A minibinder for a bacterial nuclear transport factor 2 family protein

The starting design is a helical, 80-residue minibinder set against a bacterial nuclear transport factor 2 family protein. All structures and effects described here are computed, and real binding may differ.

Target: MEADDLAAVTALVHSYAELLDGGDLDGVTQLFARAVWRSGGHELRTQEQVRRSYAGVVLYDGVPRTKHVITNVTVEVATDRATAAARSYFTVLQALPDLPLQPIIAGRYHDRFARDAGGWYFSEREIIVDLTGDLSRHYPAGAG

Starting binder: NKGRRKMSKKNLKKFLKEYYPEHPAVLKLADKLVNDEDMTDEEFYDKAMKALEEEGSEDNDEPLFLLALLRQIYRAQKRQ

Binder helix 4 makes most of the contacts, lying across the target's strands with Phe65, Gln72 and Ile73 at its center. Helix 1 meets the target's Ala55–Gly56 loop and C-terminal tail. Each variant is built on, and compared with, the best design so far, called the reference. Swapped residues belong to the binder, and the partners they touch belong to the target.

1. In p.Phe15Leu/p.Tyr19Trp, both swaps fall in helix 1, where Phe15 rests on Gly56 and Ala141, and Tyr19 packs against Ala55 and hydrogen-bonds to its backbone. The variant shows poorer predicted binding. Trp19 covers more surface but loses the hydrogen bond, while Leu15 only grazes Ala141, perhaps too short to fill the space.

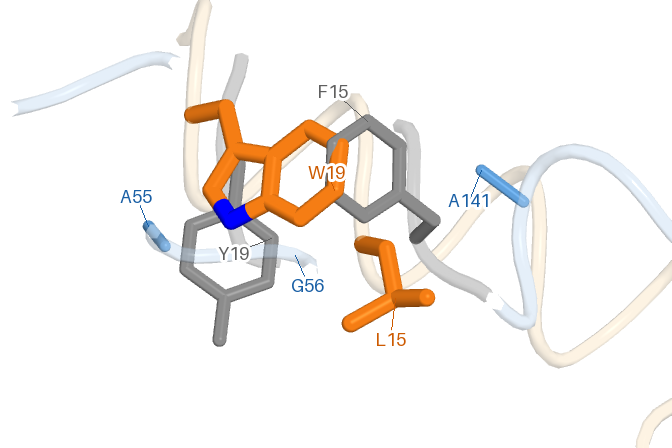
p.Phe15Leu/p.Tyr19Trp beside target Ala55, Gly56 and Ala141, with old side chains gray, new ones orange and target residues blue. Throughout, dashed lines are the polar contacts of just the one model drawn; a bond that most other predictions lack is treated as absent in the text.

2. Next is p.Ser8Asn/p.Met49Leu/p.Gln80Leu. Ser8 bonds to the Ala143 and Gly144 backbone, Met49 has no steady partner, and terminal Gln80 holds Leu131 and Thr132. Once these swaps are introduced, the modelled binder is neither tighter nor weaker. Asn8 keeps the Ala143 bond and both leucines make only glancing contact, suggesting that the lost peripheral bonds matter little.

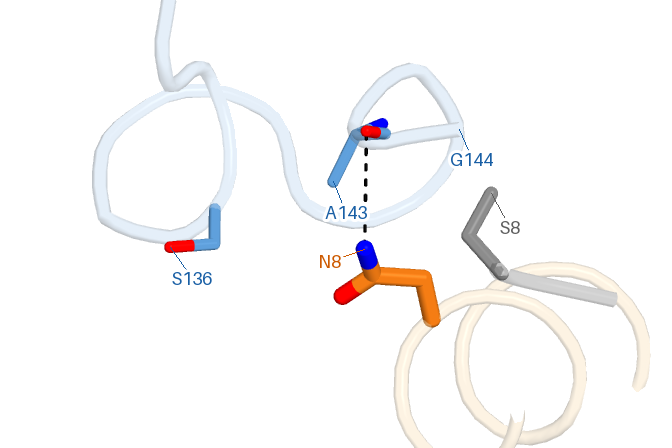
p.Ser8Asn near target Ser136, Ala143 and Gly144.

3. The binder is changed by p.Asn11Asp/p.Tyr74Phe. Asn11 lies on Pro140, while Tyr74 touches Gly142 and bonds to the Ala141 backbone. What follows for predicted binding is impairment. Neither new residue finds a steady partner. Phenylalanine lacks the hydroxyl that probably tethers the target's tail, though the new charge at 11 may also contribute.

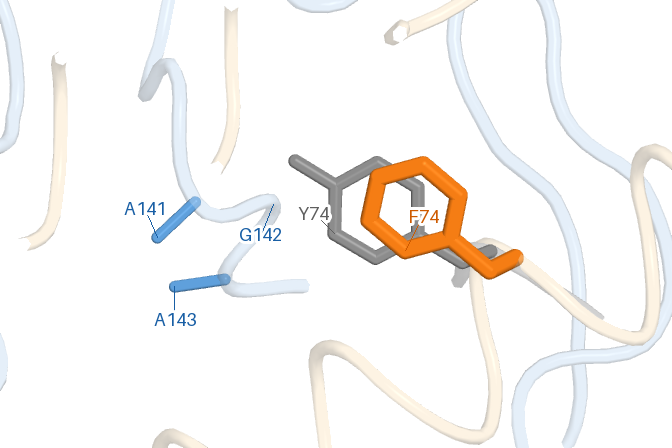
p.Tyr74Phe near target Ala141, Gly142 and Ala143.

4. In p.Tyr45Asn/p.Phe65Ile/p.Gln72Ala, helix 3's Tyr45 starts against His42, Phe65 spans Trp37–Ser39 and His42–Leu44, and Gln72 bonds to Ser39 and the Ile127 and Val129 backbone. The computed verdict is strongly unfavorable. Asn45 adds a bond to His42, but Ile65 misses Trp37 and Ala72 makes no hydrogen bonds. Shrinking two central side chains together is the likely cost.

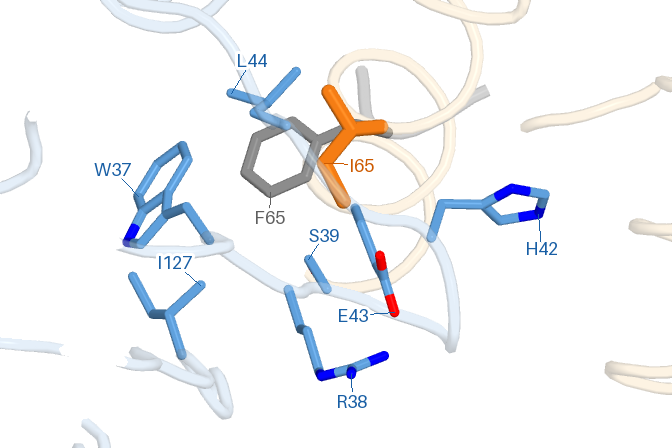
p.Phe65Ile against target Trp37, Ser39, His42 and Leu44.

5. With p.Arg5Leu/p.Tyr19Trp/p.Leu69Glu, the residues replaced are the unengaged Arg5, Tyr19 on Ala55, and helix 4's Leu69, which packs on Ile127 and bonds through its backbone to Ser39. These swaps are expected to lower affinity sharply. Trp19 again loses its hydrogen bond, and Glu69 trades Ile127 for a bond to Tyr139. A carboxylate probably suits this greasy patch poorly.

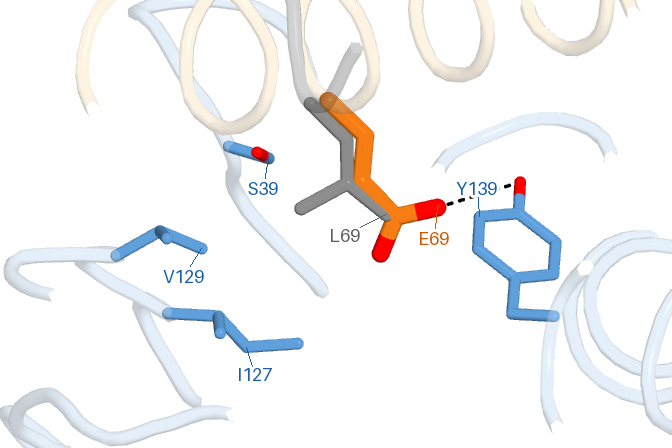
p.Leu69Glu among target Ser39, Ile127, Val129 and Tyr139.

6. The p.Tyr19Lys/p.Phe65Ala/p.Ile73Trp variant alters Tyr19 on Ala55, Phe65 on the strands, and Ile73, nestled among Ile105, Val129, Leu135, Tyr139 and Gly142. Predicted recognition is far poorer than in the reference. No reliable arrangement emerges, so contacts cannot explain the result. Stripping the ring from 65 while crowding the pocket at 73 is a plausible cause.

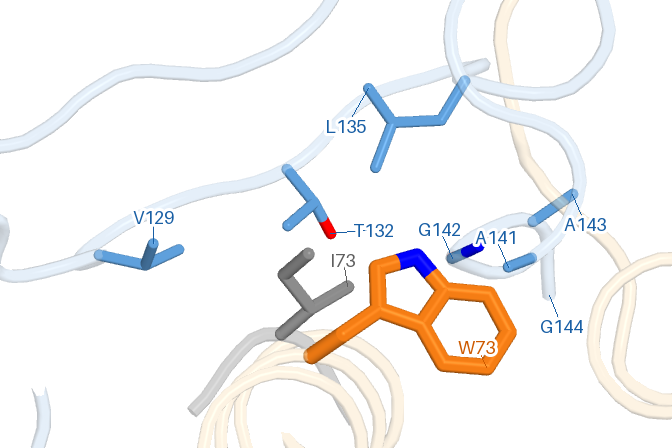
p.Ile73Trp, laid onto the earlier design's pose, near target Val129, Thr132, Leu135 and Gly142.

7. In p.Ser8Tyr/p.Tyr74Asn, both original residues bond to the backbone of the target's tail, Ser8 at Ala143 and Gly144, Tyr74 at Ala141. The variant shows weaker modelled binding. Tyr8 moves to Leu135 and Pro140, Asn74 loses touch, and binder Phe15 and Leu70 leave Ala141. The tail appears to settle in a less favorable position.

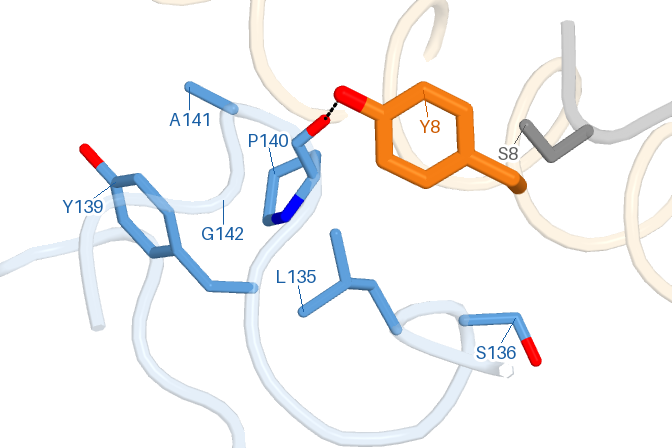
p.Ser8Tyr, with the old binder laid onto the new pose, near target Leu135, Ser136 and Pro140.

8. Then comes p.Arg5Ser/p.Tyr19Ile/p.Leu70Trp, replacing the free Arg5, Tyr19 on Ala55, and helix 4's Leu70 on Ala141. With these in place, the binder becomes weaker in the prediction. Trp70 adds packing and a hydrogen bond with Tyr139, but Ile19 loses steady contact altogether, which may outweigh that gain.

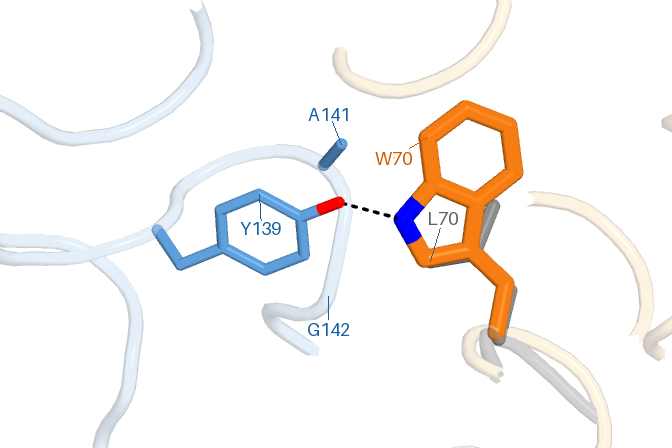
p.Leu70Trp beside target Tyr139, Ala141 and Gly142.

9. Helix 4 is changed by p.Pro63Leu/p.Leu69Phe. Pro63 has no steady partner, and Leu69 meets Ile127 and Ser39. What follows is a large predicted enhancement, and this variant becomes the reference. Phe69 spreads across Ile127, Val129 and Tyr139, and binder Met49 takes over from Tyr45 against target His42. Leu63 makes no steady contact, but removing a proline may stabilize the helix, so either swap could be responsible.

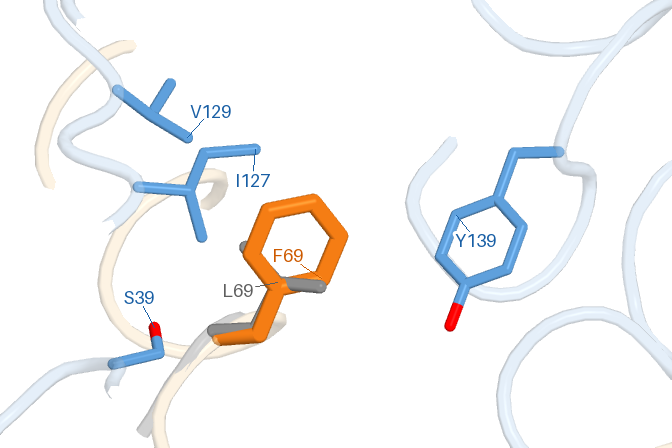
p.Leu69Phe among target Ser39, Ile127, Val129 and Tyr139.

10. In p.Ser8Ala/p.Met39Phe/p.Asp61Gln, Ser8 starts bonded to the target's tail, loop residue Met39 is unengaged, and Asp61 brushes Glu43 and Gln49. The computed verdict is neutral. Ala8 rests on Ala143, Gln61 bonds to the Glu43 backbone, and Phe39 stays clear. The serine hydroxyl seems dispensable, unless gains and losses simply cancel.

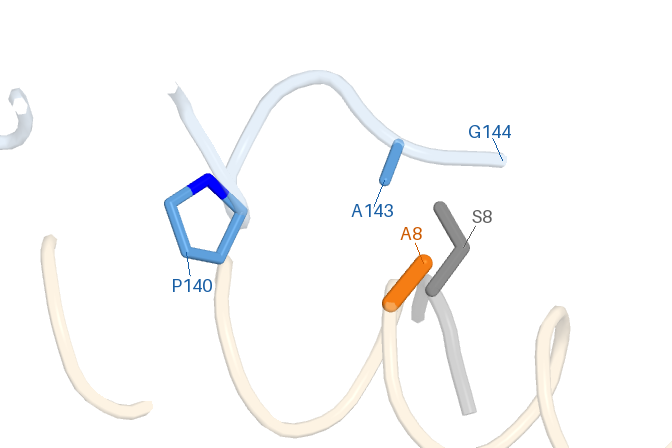
p.Ser8Ala near target Pro140, Ala143 and Gly144.

11. With p.Glu53Ser/p.Ala68Met/p.Ile73Met, the starting points are Glu53 grazing His42, Ala68 on Gly40, and Ile73 in its hydrophobic pocket. The swaps are expected to lower affinity. Met73 keeps the same neighbors and Met68 adds Ser39 and His42, yet binder Phe69 loses Tyr139 and binder Gln77 loses Thr132. The longer, flexible side chains may unsettle the helix's fit.

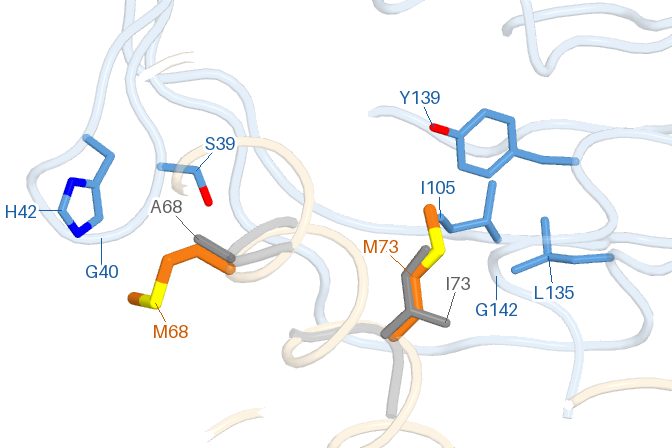
p.Ile73Met and p.Ala68Met near target Ser39, Gly40, His42, Ile105 and Leu135.

12. The p.Leu12Glu/p.Tyr19Leu/p.Gln77Leu variant replaces Leu12, which skims Ala141, Tyr19 on Ala55, and Gln77, which touches Thr132 and Gly144 and bonds to the Gly142 backbone. Modelled recognition is much poorer than in the reference. Glu12 packs on Ala141, Leu19 hardly reaches the target, and Leu77 keeps only Thr132. Exposed target backbone likely prefers glutamine's amide to leucine.

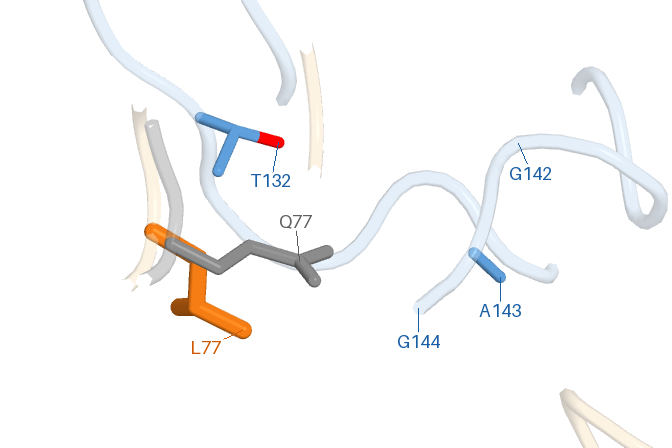
p.Gln77Leu near target Thr132, Gly142 and Gly144.

13. In p.Ser8Ile/p.Asn11Ile/p.Ile73Ala, Ser8 and Asn11 originally hold the target's tail while Ile73 fills its pocket. The variant shows far poorer predicted binding. Ile8 shifts to Ser136, Ile11 grazes Pro140, and Ala73 scarcely reaches Val129 and Thr132. The vacated hydrophobic pocket is the likeliest culprit.

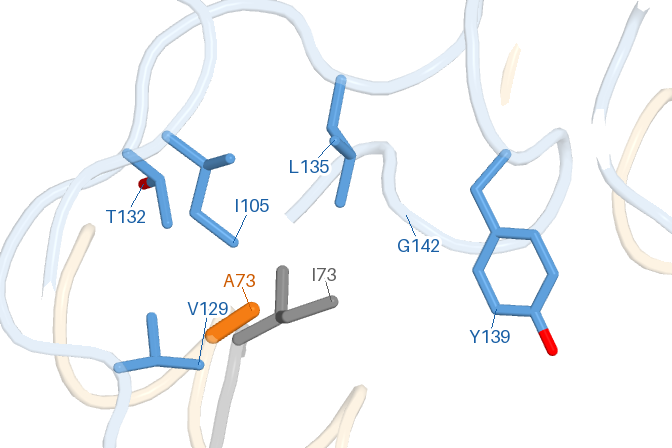
p.Ile73Ala among target Ile105, Val129, Leu135 and Tyr139.

14. Next, p.Asn11Ser/p.Phe69Leu alters Asn11 on Pro140 and Phe69 on Ile127, Val129 and Tyr139. Once both are introduced, the modelled binder is weaker. Ser11 keeps Pro140, but Leu69 retains only Ile127. Since binder Leu63 is still present, this suggests that the ring contributed to the gain in variant 9.

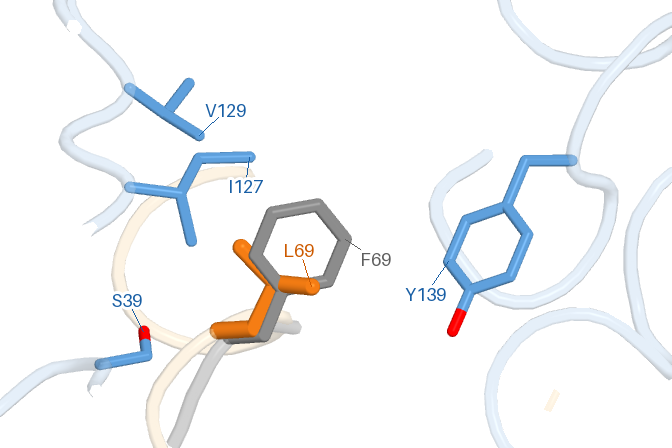
p.Phe69Leu among target Ser39, Ile127, Val129 and Tyr139.

15. The binder is changed by p.Glu53Asp/p.Asp61Glu/p.Leu70Met. The two acids touch the target only lightly, and Leu70 lies on Tyr139 and Ala141. Severe predicted impairment follows. Met70 and Glu61 keep the same partners, Asp53 has none, and helix 1 regrips target Gly144. These modest changes do not explain so large a drop.

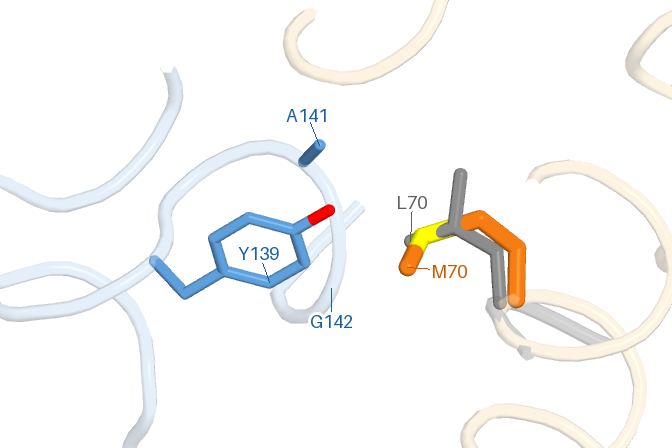
p.Leu70Met beside target Tyr139, Ala141 and Gly142.

16. With p.Gln72Val/p.Ile73His/p.Gln77Leu, the swaps cover Gln72's bonds to the strands, Ile73's pocket and Gln77's bond to Gly142. The computed verdict is heavily unfavorable. The complex has no dependable pose, so any reason is tentative, but the swaps remove two hydrogen-bonding amides and put a polar ring at a hydrophobic site.

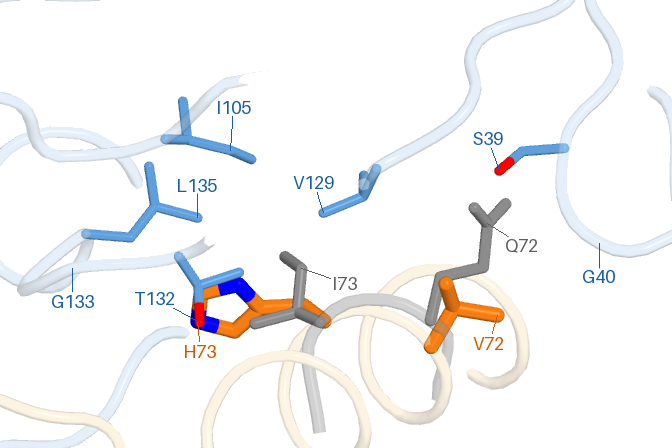
p.Ile73His and p.Gln72Val near target Ser39, Ile105, Val129 and Leu135.

17. In p.Phe15Met/p.Tyr20Lys/p.Glu62Gln, Phe15 starts on Gly56 and Ala141, Tyr20 is free, and Glu62 packs on Leu44, Gln49 and Arg52, forming a salt bridge with the last. The swaps are expected to lower affinity greatly. Met15 adds Tyr139, but Gln62 loses Leu44 and the salt bridge, and binder Tyr19 leaves Ala55. Losing two aromatics may disturb helix 1, while glutamine perhaps offers too little in place of the charge.

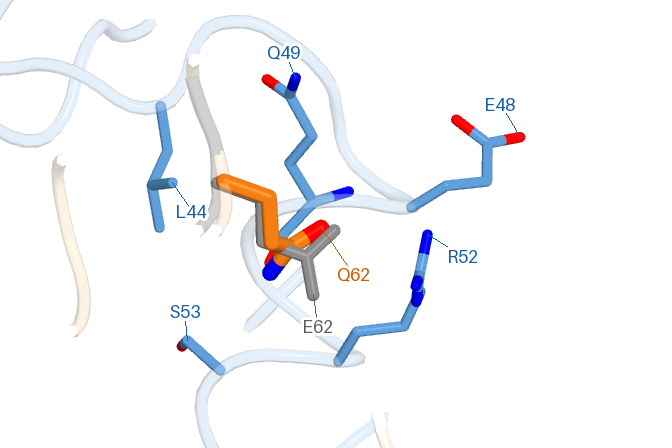
p.Glu62Gln near target Leu44, Gln49, Arg52 and Ser53.

18. The p.Asn60Ala/p.Glu62Val/p.Phe69Ile variant replaces the unengaged Asn60, salt-bridged Glu62, and Phe69 on its hydrophobic patch. Predicted recognition improves over the reference, and all three swaps are carried forward. Val62 packs on Leu44, Gln49, Arg52 and Ser53, and binder Tyr19 gains Arg52 and Gly56, although Ile69 touches only Ser39. Snugger packing around the target's Gln49–Ser53 helix may more than repay the lost salt bridge and ring.

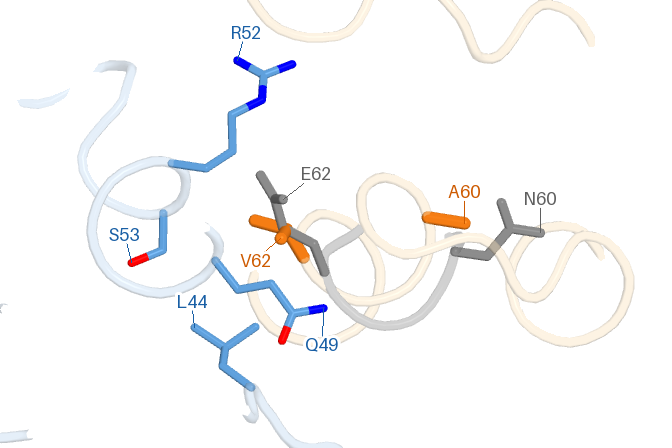
p.Glu62Val and p.Asn60Ala near target Leu44, Gln49, Arg52 and Ser53.

19. In p.Glu58Tyr/p.Val62Glu/p.Leu70Trp, Glu58 starts with a backbone bond to Gln49, Val62 against the target's helix, and Leu70 on Tyr139 and Ala141. The variant shows much poorer predicted binding. Glu62 restores the Arg52 salt bridge and Trp70 bonds to Tyr139, but Tyr58 disengages and binder Tyr19 loses Arg52 and Gly56. This fits a preference for close packing here, though no swap is isolated.

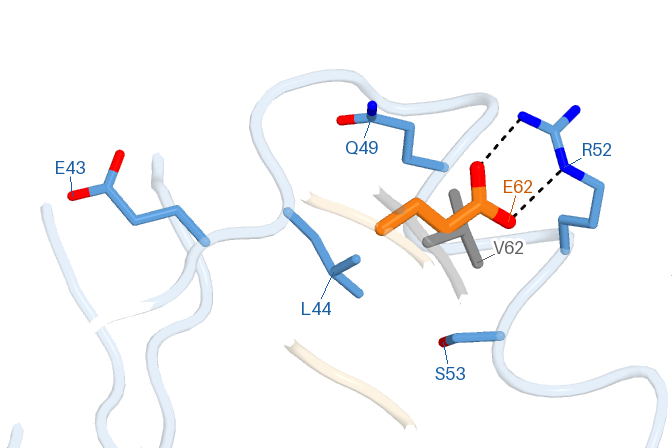
p.Val62Glu near target Leu44, Gln49, Arg52 and Ser53.

The best design is variant 18, carrying p.Asn60Ala/p.Glu62Val/p.Pro63Leu/p.Leu69Ile relative to the start. Its predicted binding is far better than the starting design's, and its interface is modelled with confidence.

Final binder: NKGRRKMSKKNLKKFLKEYYPEHPAVLKLADKLVNDEDMTDEEFYDKAMKALEEEGSEDADVLLFLLAILRQIYRAQKRQ

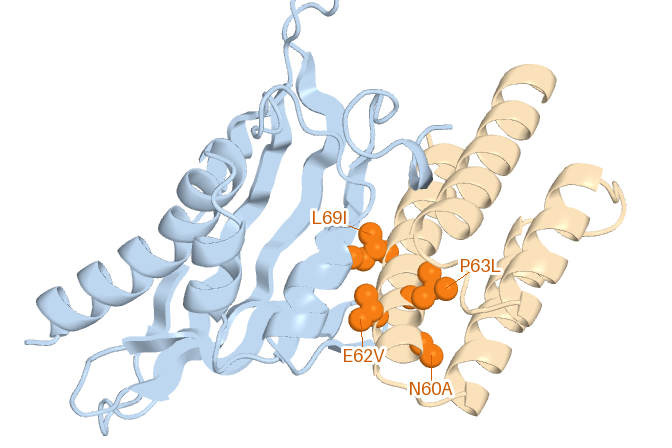
The final complex, with the target pale blue, the binder pale orange and side chains that differ from the start as orange spheres.

Because swaps always came in groups, individual preferences remain inferences. The predictions favor a binder whose helix 4 presents an aromatic at 65 across the target's Trp37–Leu44 strands, and a medium, branched hydrophobe at 73 against target Ile105, Val129 and Leu135. They favor glutamines at binder 72 and 77 to bond with exposed target backbone, a compact nonpolar residue at 62, phenylalanine or isoleucine at 69, leucine at 70, and probably no proline at 63. Binder Phe15, Tyr19 and Tyr74 are worth keeping for the target's loop and tail, whereas binder positions 8 and 80 look more tolerant.

The predictions disfavor charge at binder 69, shrinking 65, and tiny, bulky or polar residues at 73. An extra hydrogen bond or salt bridge does not reliably compensate for disturbed packing.